# Fitting a nanobody to a bS18 acetyltransferase

How do you grip a surface where greasy side chains, bare glycines and charges of both signs lie side by side? Covering the grease can mean burying a charge, and every hydrogen bond must compete with water. That was the problem posed by this site on the [ribosomal protein bS18]-alanine N-acetyltransferase from Gemmatimonadota.

Here is the target: MMQIENDSFSVPWSATTFQGLLRRSDADMIAAEREDRLVGYAIAWTVIDQAEIGNVAIDRAARGGGMGRLLVESMVERLRLRGVRECFLEVRESNTVAQELYRSCGFEAVGRRRGYYNEPVEDALVMRLRLAETA

And here is the starting binder, a nanobody: QVQLQESGGGLVQPGGSLRLSCTASESISRIRLAGWYRQISGKERELVARIFSISGRTDYSDSVKGRFTITRDNTKNTVYLQMNSLKRGDTAVYYCNAVVLRGDILEDIWGQGTQVTVSS

Co-folded model of the target and the binder:
Amino acid sequence: MMQIENDSFSVPWSATTFQGLLRRSDADMIAAEREDRLVGYAIAWTVIDQAEIGNVAIDRAARGGGMGRLLVESMVERLRLRGVRECFLEVRESNTVAQELYRSCGFEAVGRRRGYYNEPVEDALVMRLRLAETA
Amino acid sequence: QVQLQESGGGLVQPGGSLRLSCTASESISRIRLAGWYRQISGKERELVARIFSISGRTDYSDSVKGRFTITRDNTKNTVYLQMNSLKRGDTAVYYCNAVVLRGDILEDIWGQGTQVTVSS
Repeated sequence: MMQIENDSFSVPWSATTFQGLLRRSDADMIAAEREDRLVGYAIAWTVIDQAEIGNVAIDRAARGGGMGRLLVESMVERLRLRGVRECFLEVRESNTVAQELYRSCGFEAVGRRRGYYNEPVEDALVMRLRLAETA
Repeated sequence: QVQLQESGGGLVQPGGSLRLSCTASESISRIRLAGWYRQISGKERELVARIFSISGRTDYSDSVKGRFTITRDNTKNTVYLQMNSLKRGDTAVYYCNAVVLRGDILEDIWGQGTQVTVSS
């Protein structure tokens, strides 16, 4: 599962077109657009009151402008409004930039999955954000 | 479509103060990020200050930290930039920027710009 990436978007798609290609009835997507071109997105899946953010991608040219935080915060708020109580994600152990972003958004490490990623093989850090009150 | 209207620019002496305002045509609660950029003549547009709506986090460029303050007033759909201790190097066109979540799409919106000139 892809987390925050160094990829450049090689095809200049609009956010609306990209949503059409990726949309499934059981997923949420928030996209970011500049000058009618997709520059980032976040995708999440929800089952009952738990969600998983499965992808956050930002075009290289859009990095450093706060877009990663904006996508994560906007998705989390969307999930909260839908009644989600816990949100999970996996991130490569080597991806310290993404981990720091997620921690600054309130995610905490709760586990590890050995050999979860391929090319190269790498462990995943599992992170969780609690959205519901403890009472 | 969201529109941004800036005001508050003008001519001021070094050491003076100005307050810029940016009013959005749409509720500020739909704005996820608002901020100010500036373009100094002959240079590319650069971040001055921004505020994230959900977290309340603010970011400032190093050149303005301690002198400029960004705030928002949800009742007026307005974002302010208080600029104190102005220097000649702050002379620029200042642009309001907002990122609005419309449906599933975050969209950048820019104002027309307002001139700030710091000169005797």

Every structure and binding effect I describe was computed, not observed. Numbering runs sequentially along each chain, with no antibody scheme. All swaps were in the binder, and each design was built from and compared with the best so far, which I'll call the reference.

## 1. Ser55His

We began in CDR2, where Ser55 hydrogen-bonded to Glu73 on a target helix. Incorporating Ser55His was predicted to reduce affinity sharply. No reliable binding pose emerged; perhaps the ring was too bulky to stand in for a hydroxyl.

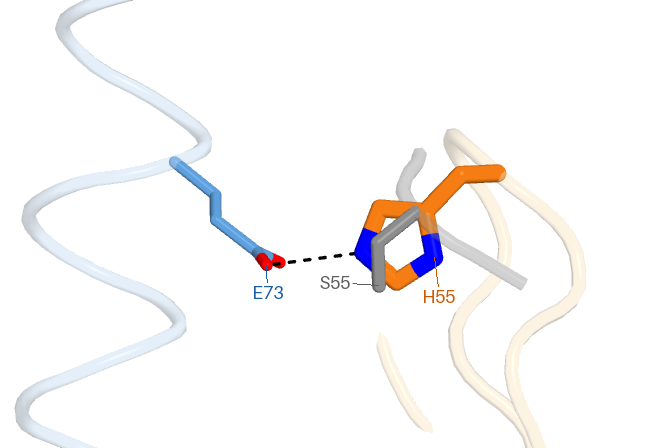
Ser55His beside target Glu73, with the old side chain gray, the new one orange and target residues blue. Dashes in these pictures mark polar contacts in a single prediction; the discussion ignores those that don't recur across predictions.

## 2. Leu106Phe

Leu106, in CDR3, nestled against the target's Ile30, Ala32, Leu70 and Leu71, while its backbone paired with target Ala31 and Glu33. Leu106Phe went down as a likely looser binder than the reference. Its placement was uncertain, and I suspect a rigid ring fitted poorly between strand and helix.

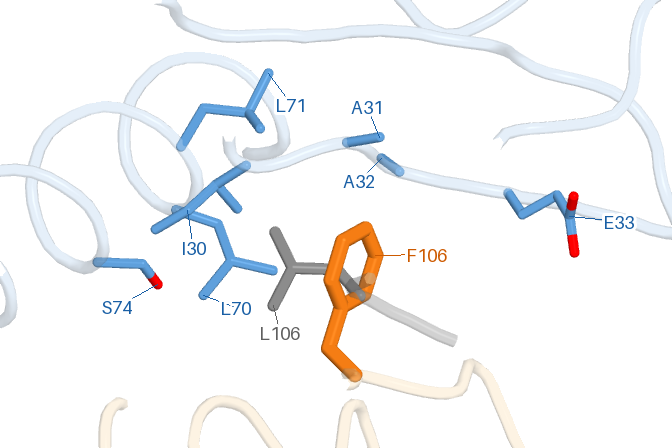
Leu106Phe laid onto the earlier pose, near target Ile30, Ala32, Leu70 and Leu71.

## 3. Ser55Tyr

Next, tyrosine replaced the serine bonded to target Glu73. Following Ser55Tyr, the nanobody was predicted to bind far more weakly. Again there was no trustworthy pose. Tyrosine offered a hydroxyl, but probably held it too far out.

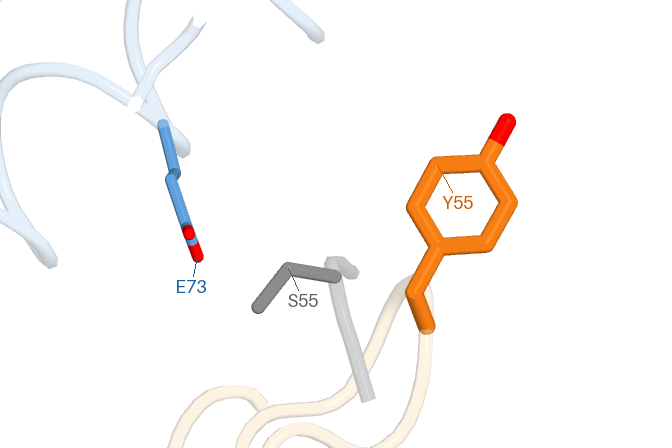
Ser55Tyr laid onto the earlier pose, beside target Glu73.

## 4. Ile28Asn, Arg32Ile, Asp104Ser

In CDR1, Ile28 had no lasting contact, and Arg32 grazed target Leu70 and Ser74. Asp104, in CDR3, bonded to target Gln19, paired backbones with Ala31 and formed a salt bridge with Arg78. Per the model, binding moved downward after these swaps. The pose was unresolved. Losing the salt bridge was a plausible cause, though no swap was tested alone.

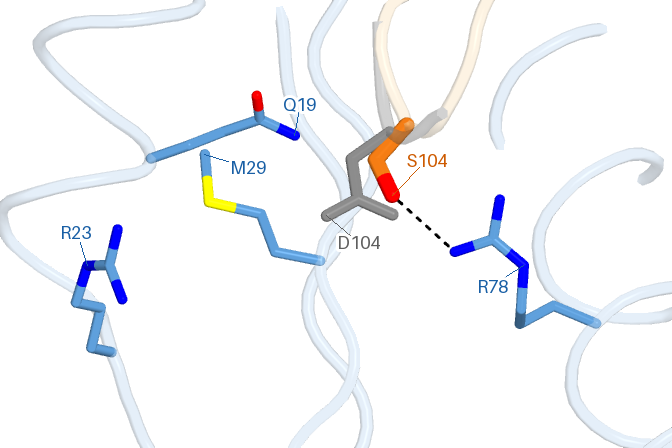
Asp104Ser with target Gln19, Arg23, Met29 and Arg78.

## 5. Ile105Val

Ile105, in CDR3, rested against target Ala15. As for Ile105Val, it was predicted to bind about as well as the reference, which stayed. Valine leaned on target Glu33 instead, suggesting that the missing carbon mattered little.

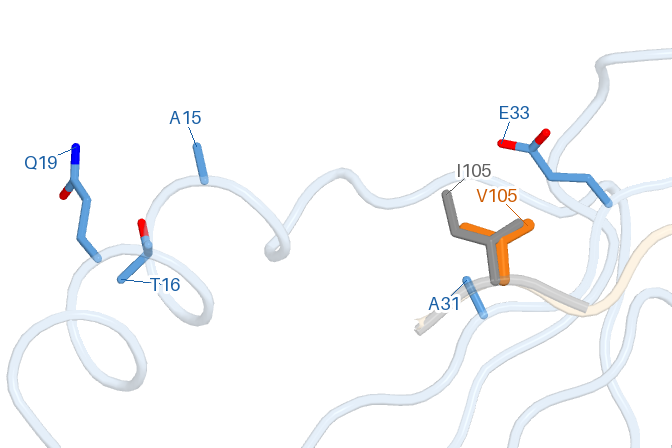
Ile105Val near target Ala15, Gln19 and Glu33.

## 6. Arg50Leu, Val99Phe, Leu101Pro

Arg50, in CDR2, hydrogen-bonded to the backbone of target Gly65. In CDR3, Val99 touched target Leu70, and Leu101 brushed Ile30, Ser74 and Arg78. This variant's predicted affinity came out ahead, and it became the reference.

Phe99 spread across target Arg34, Met67 and Leu70, while Leu50 only skimmed Gly65 and Gly66, and Pro101 made no lasting contact. The binder's Tyr37 and Asn97 gained hydrogen bonds to Arg34, and its Arg45 a salt bridge to Glu35, although Phe52 left target Leu70 and Leu106 left Leu71. Broader nonpolar coverage may have helped, but this design could not apportion the credit.

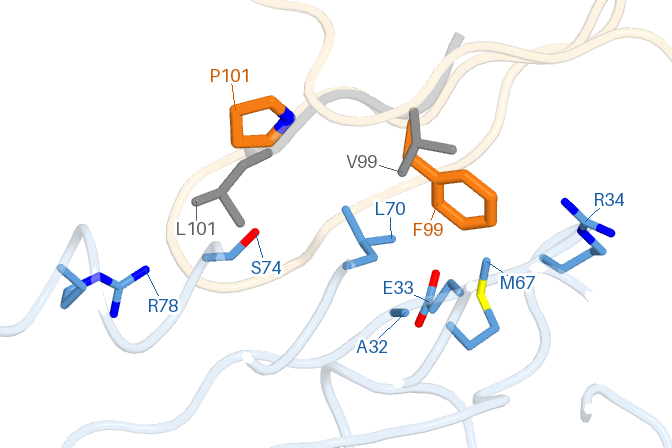
Val99Phe and Leu101Pro with target Arg34, Met67, Leu70 and Arg78.

## 7. Glu107Arg

Glu107, in CDR3, sat close to another negative charge, target Glu33. Incorporating Glu107Arg was predicted to boost affinity greatly, giving us a new reference. Arg107 formed a salt bridge with Glu33, and the binder's Phe52 returned to target Leu70. One swap had apparently turned repulsion into attraction.

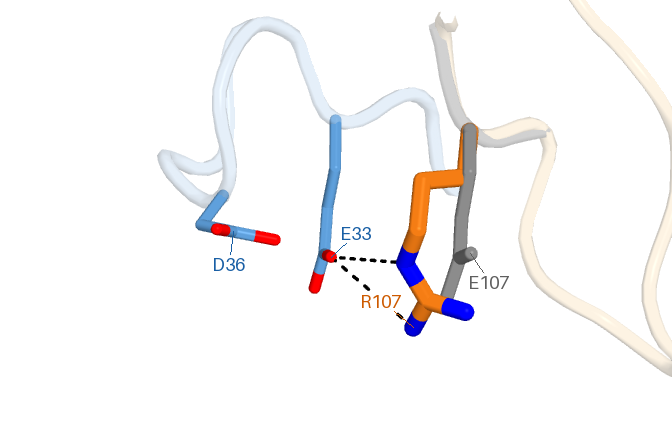
Glu107Arg with target Glu33 and Asp36.

## 8. Asn97Ser, Phe99Tyr, Ile105Glu

Within CDR3, Asn97 bonded to target Arg34, Phe99 covered Arg34, Met67 and Leu70, and Ile105 now leaned on Glu33. The verdict on this trio was a likely much looser binder. No dependable pose was found. Glu105 may have restored repulsion with target Glu33, and serine may have fallen short of Arg34.

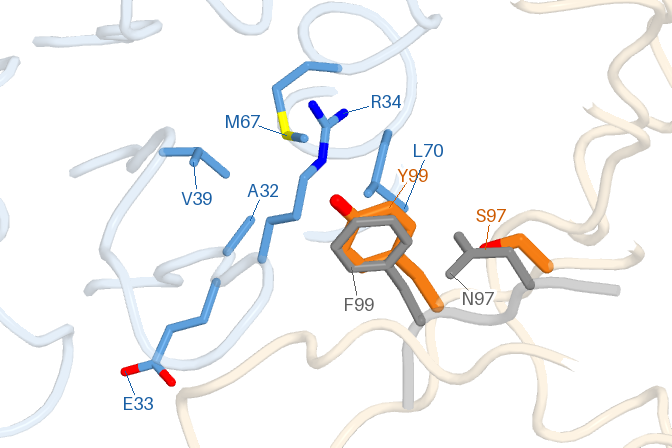
Phe99Tyr and Asn97Ser with target Glu33, Arg34, Met67 and Leu70.

## 9. Leu33Tyr

The binder's Leu33, in CDR1, lay against target Leu70. Following Leu33Tyr, binding was expected to be weaker. Yet tyrosine bonded to the target's Gly65 backbone and touched Gly66, Met67 and Leu70. The binder's Arg32 also reached Leu70, while its Trp110 lost a hydrogen bond to target Glu35. These contacts did not readily explain the decline.

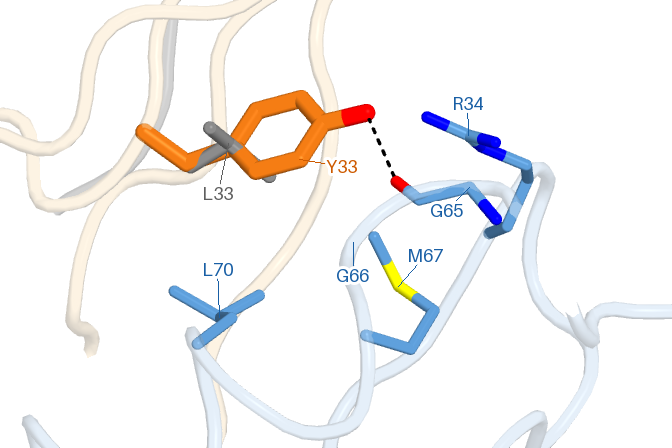
Leu33Tyr with target Gly65, Gly66, Met67 and Leu70.

## 10. Leu50Arg

Leu50 was only skimming target Gly65 and Gly66 when the original arginine was put back. Per the model, binding moved steeply downward. Arg50 recovered its bond to the Gly65 backbone, but the binder's Leu106 lost target Ala32. That bond probably could not repay the cost of stripping water from a charge.

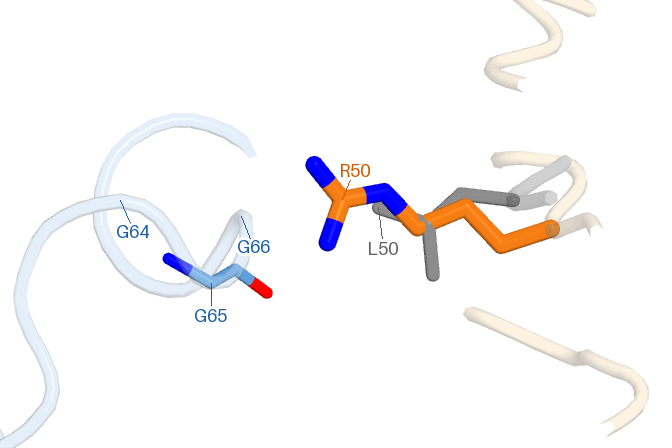
Leu50Arg beside target Gly64, Gly65 and Gly66.

## 11. Gly103Gln, Asp104Ile, Asp108Lys

Along CDR3, Gly103 grazed target Arg78, and Asp104 formed a salt bridge with it while pairing with Ala31. Asp108 bridged to target Arg34 and bonded to the backbones of Glu33 and Glu35, despite the latter's like charge. With these swaps, the binder was predicted to hold far more loosely. It had no credible pose, plausibly because both target arginines lost their acidic partners.

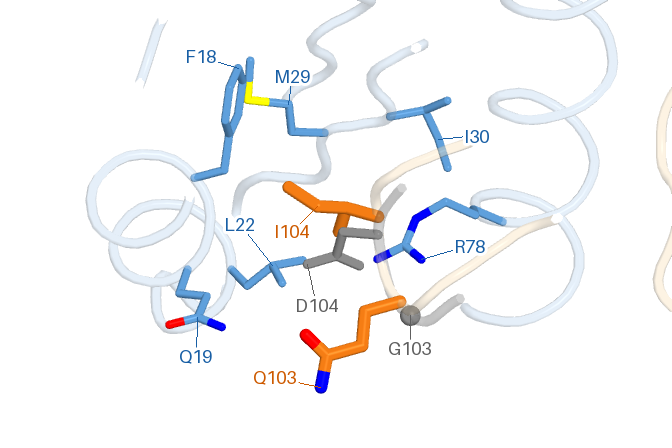
Asp104Ile and Gly103Gln near target Gln19, Met29, Ile30 and Arg78.

## 12. Leu50Lys

We return to Leu50 and its light touch on the target's glycine loop. The computed affinity of Leu50Lys came out far behind the reference. Lysine bonded to the target's Gly65 backbone and the binder's Arg32 reached Leu70, but Tyr37 and Asn97 let go of target Arg34. As with arginine, a positive charge seemed costly here.

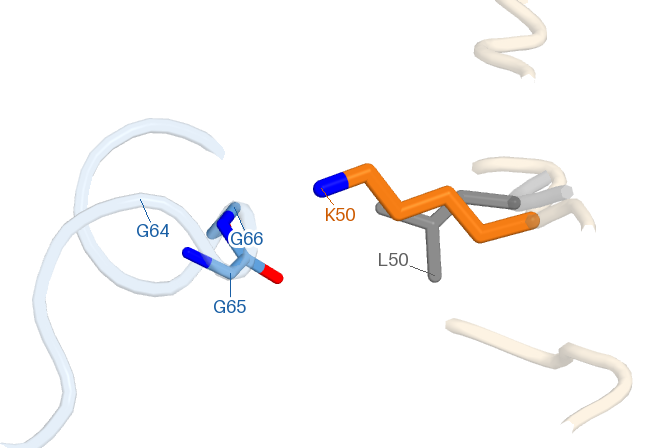
Leu50Lys beside target Gly64, Gly65 and Gly66.

## 13. Ser55His

Ser55 still bonded to target Glu73 when histidine was tried in this newer background. Incorporating it was predicted to reduce affinity. This time we had a pose: His55 touched Glu73 without the hydrogen bond, and the binder's Ile54 lost target Glu77. That supported the idea that rings fitted badly here.

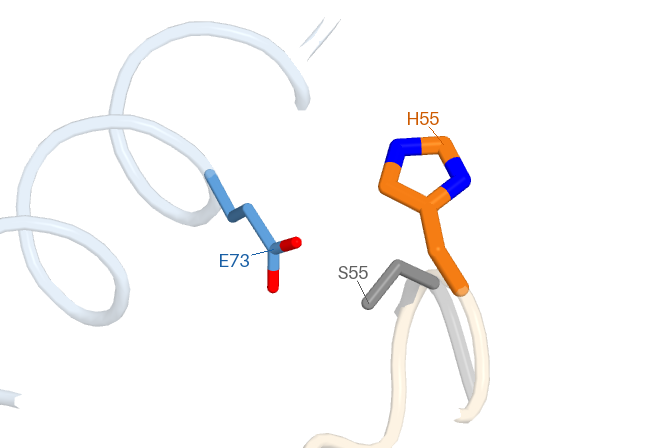
Ser55His beside target Glu73.

## 14. Phe52Arg, Ile54Leu, Phe99Glu

In CDR2, Phe52 covered target Gly66, Arg69 and Leu70, and Ile54 lay along Glu73 and Glu77. Phe99 spanned target Arg34, Met67 and Leu70. This combination registered as a likely far looser binder. No convincing pose remained, presumably because charges had replaced both rings over a greasy patch.

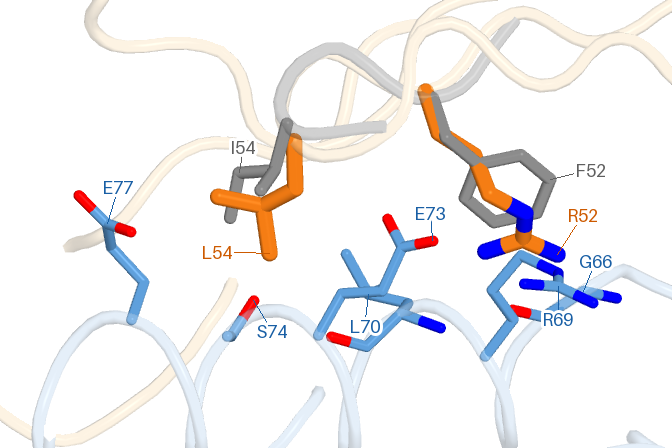
Phe52Arg and Ile54Leu laid onto the earlier pose, near target Arg69, Leu70, Glu73 and Glu77.

## 15. Ser53Leu, Pro101Leu

Neither Ser53 in CDR2 nor Pro101 in CDR3 kept steady contact with the target. Following both swaps, the nanobody was predicted to bind more strongly, and this became the reference. Leu53 also stayed clear, and the restored Leu101 merely brushed target Ile30 and Arg78. Contacts explained little; a change in loop shape was one possibility.

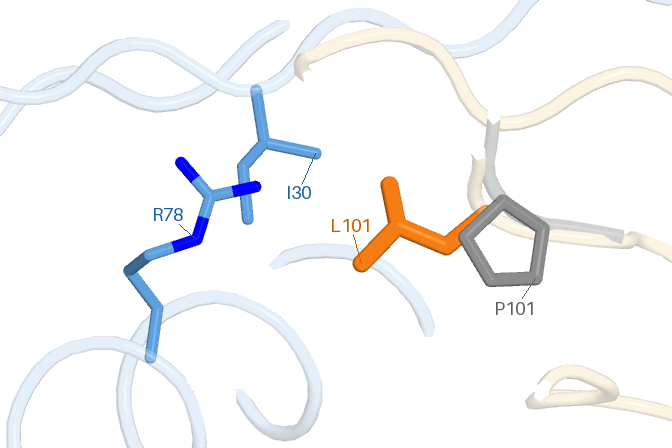
Pro101Leu near target Ile30 and Arg78.

## 16. Phe99Tyr

Here tyrosine alone replaced the Phe99 lying across target Arg34, Met67 and Leu70. Per the model, binding moved neither up nor down appreciably, so phenylalanine stayed. Tyr99 kept Met67 and Leu70 and hydrogen-bonded to Arg34, while the binder's Tyr37 lost its bond there. It looked like an even trade, suggesting the other swaps lay behind design 8's decline.

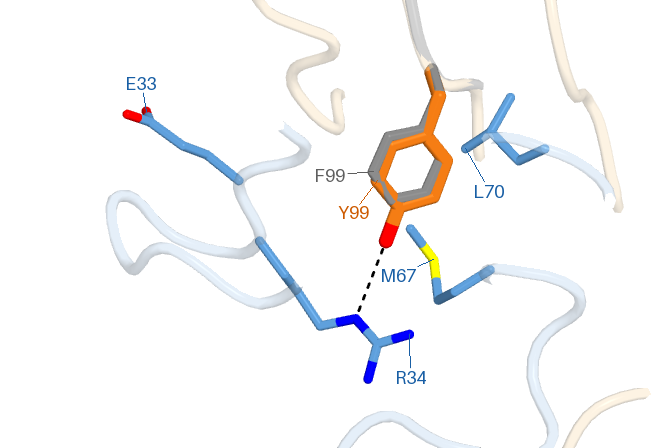
Phe99Tyr with target Arg34, Met67 and Leu70.

## 17. Phe99Val, Asp108Gly

Both Phe99 and Asp108 engaged target Arg34, the ring by packing and the acid through a salt bridge. With Phe99Val and Asp108Gly, the binder was expected to hold more loosely. Val99 reached only target Leu70, Gly108 scarcely met Glu33, and the binder's Tyr37 released Arg34. New contacts from Leu50 to target Gly65 and Phe52 to target Glu73 apparently could not compensate.

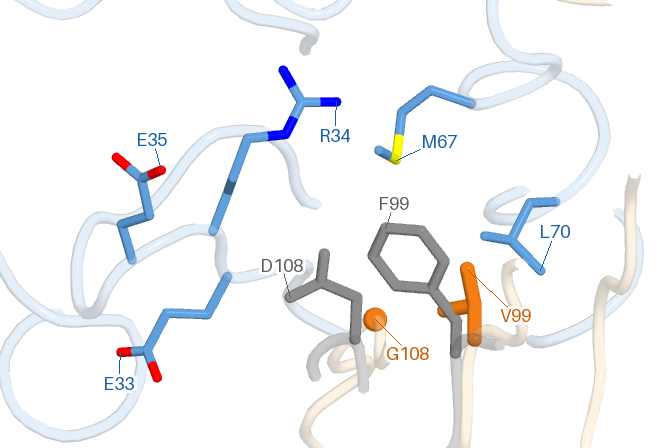
Phe99Val and Asp108Gly with target Glu33, Arg34, Met67 and Leu70.

## 18. Ile54Leu, Ser55Asn

Ile54 lay along target Glu73 and Glu77, and Ser55 bonded to Glu73. This pair's predicted affinity came out roughly even, and the reference stayed. Leu54 kept the packing and Asn55 the hydrogen bond, so similar chemistry seemed sufficient.

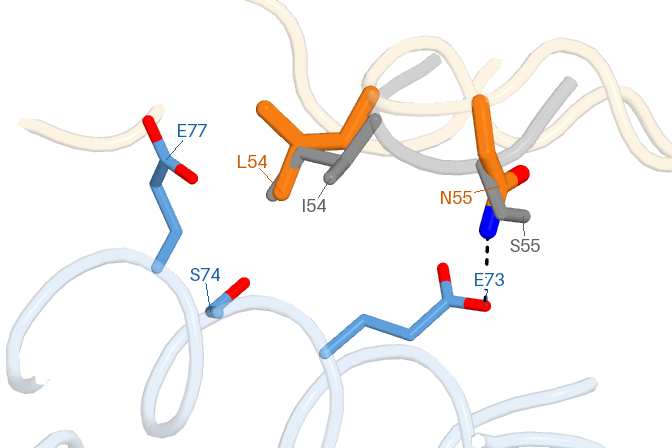
Ile54Leu and Ser55Asn with target Glu73, Ser74 and Glu77.

## What this target wants

The overall best was design 15, which differed from the start by Arg50Leu, Ser53Leu, Val99Phe and Glu107Arg. It had a confidently modelled interface and was predicted to bind far better than the starting nanobody.

Here is its sequence: QVQLQESGGGLVQPGGSLRLSCTASESISRIRLAGWYRQISGKERELVALIFLISGRTDYSDSVKGRFTITRDNTKNTVYLQMNSLKRGDTAVYYCNAFVLRGDILRDIWGQGTQVTVSS

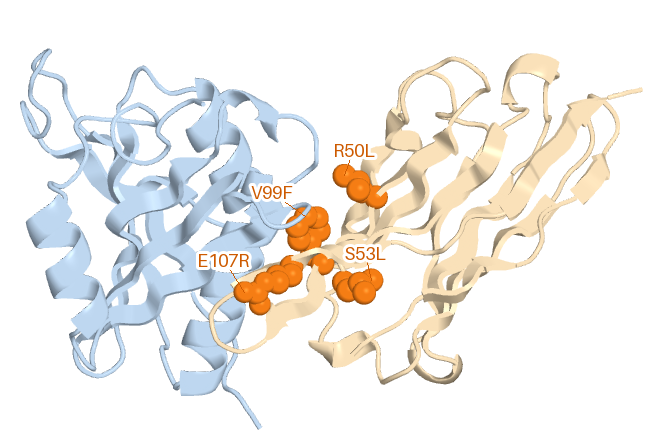
The final complex, with the target pale blue, the binder pale orange and side chains that differ from the start as orange spheres.

So what did the predictions favor? They favored a CDR3 that paired backbones with the target's strand and answered its charges: Asp104 facing Arg78, Arg107 facing Glu33, and Asp108 facing Arg34, which the binder's Tyr37 and Asn97 also held. Of these, only Arg107 was tested alone.

Around target Leu70, they favored nonpolar cover from the binder's Leu33, Phe52 and Leu106, with phenylalanine or tyrosine at 99. Toward target Glu73, they favored isoleucine or leucine at 54 and a small hydrogen-bond donor at 55.

They counselled against rings at binder positions 33, 55 and 106, an acid facing target Glu33, and a positive charge at binder position 50, where leucine did better even without a hydrogen bond.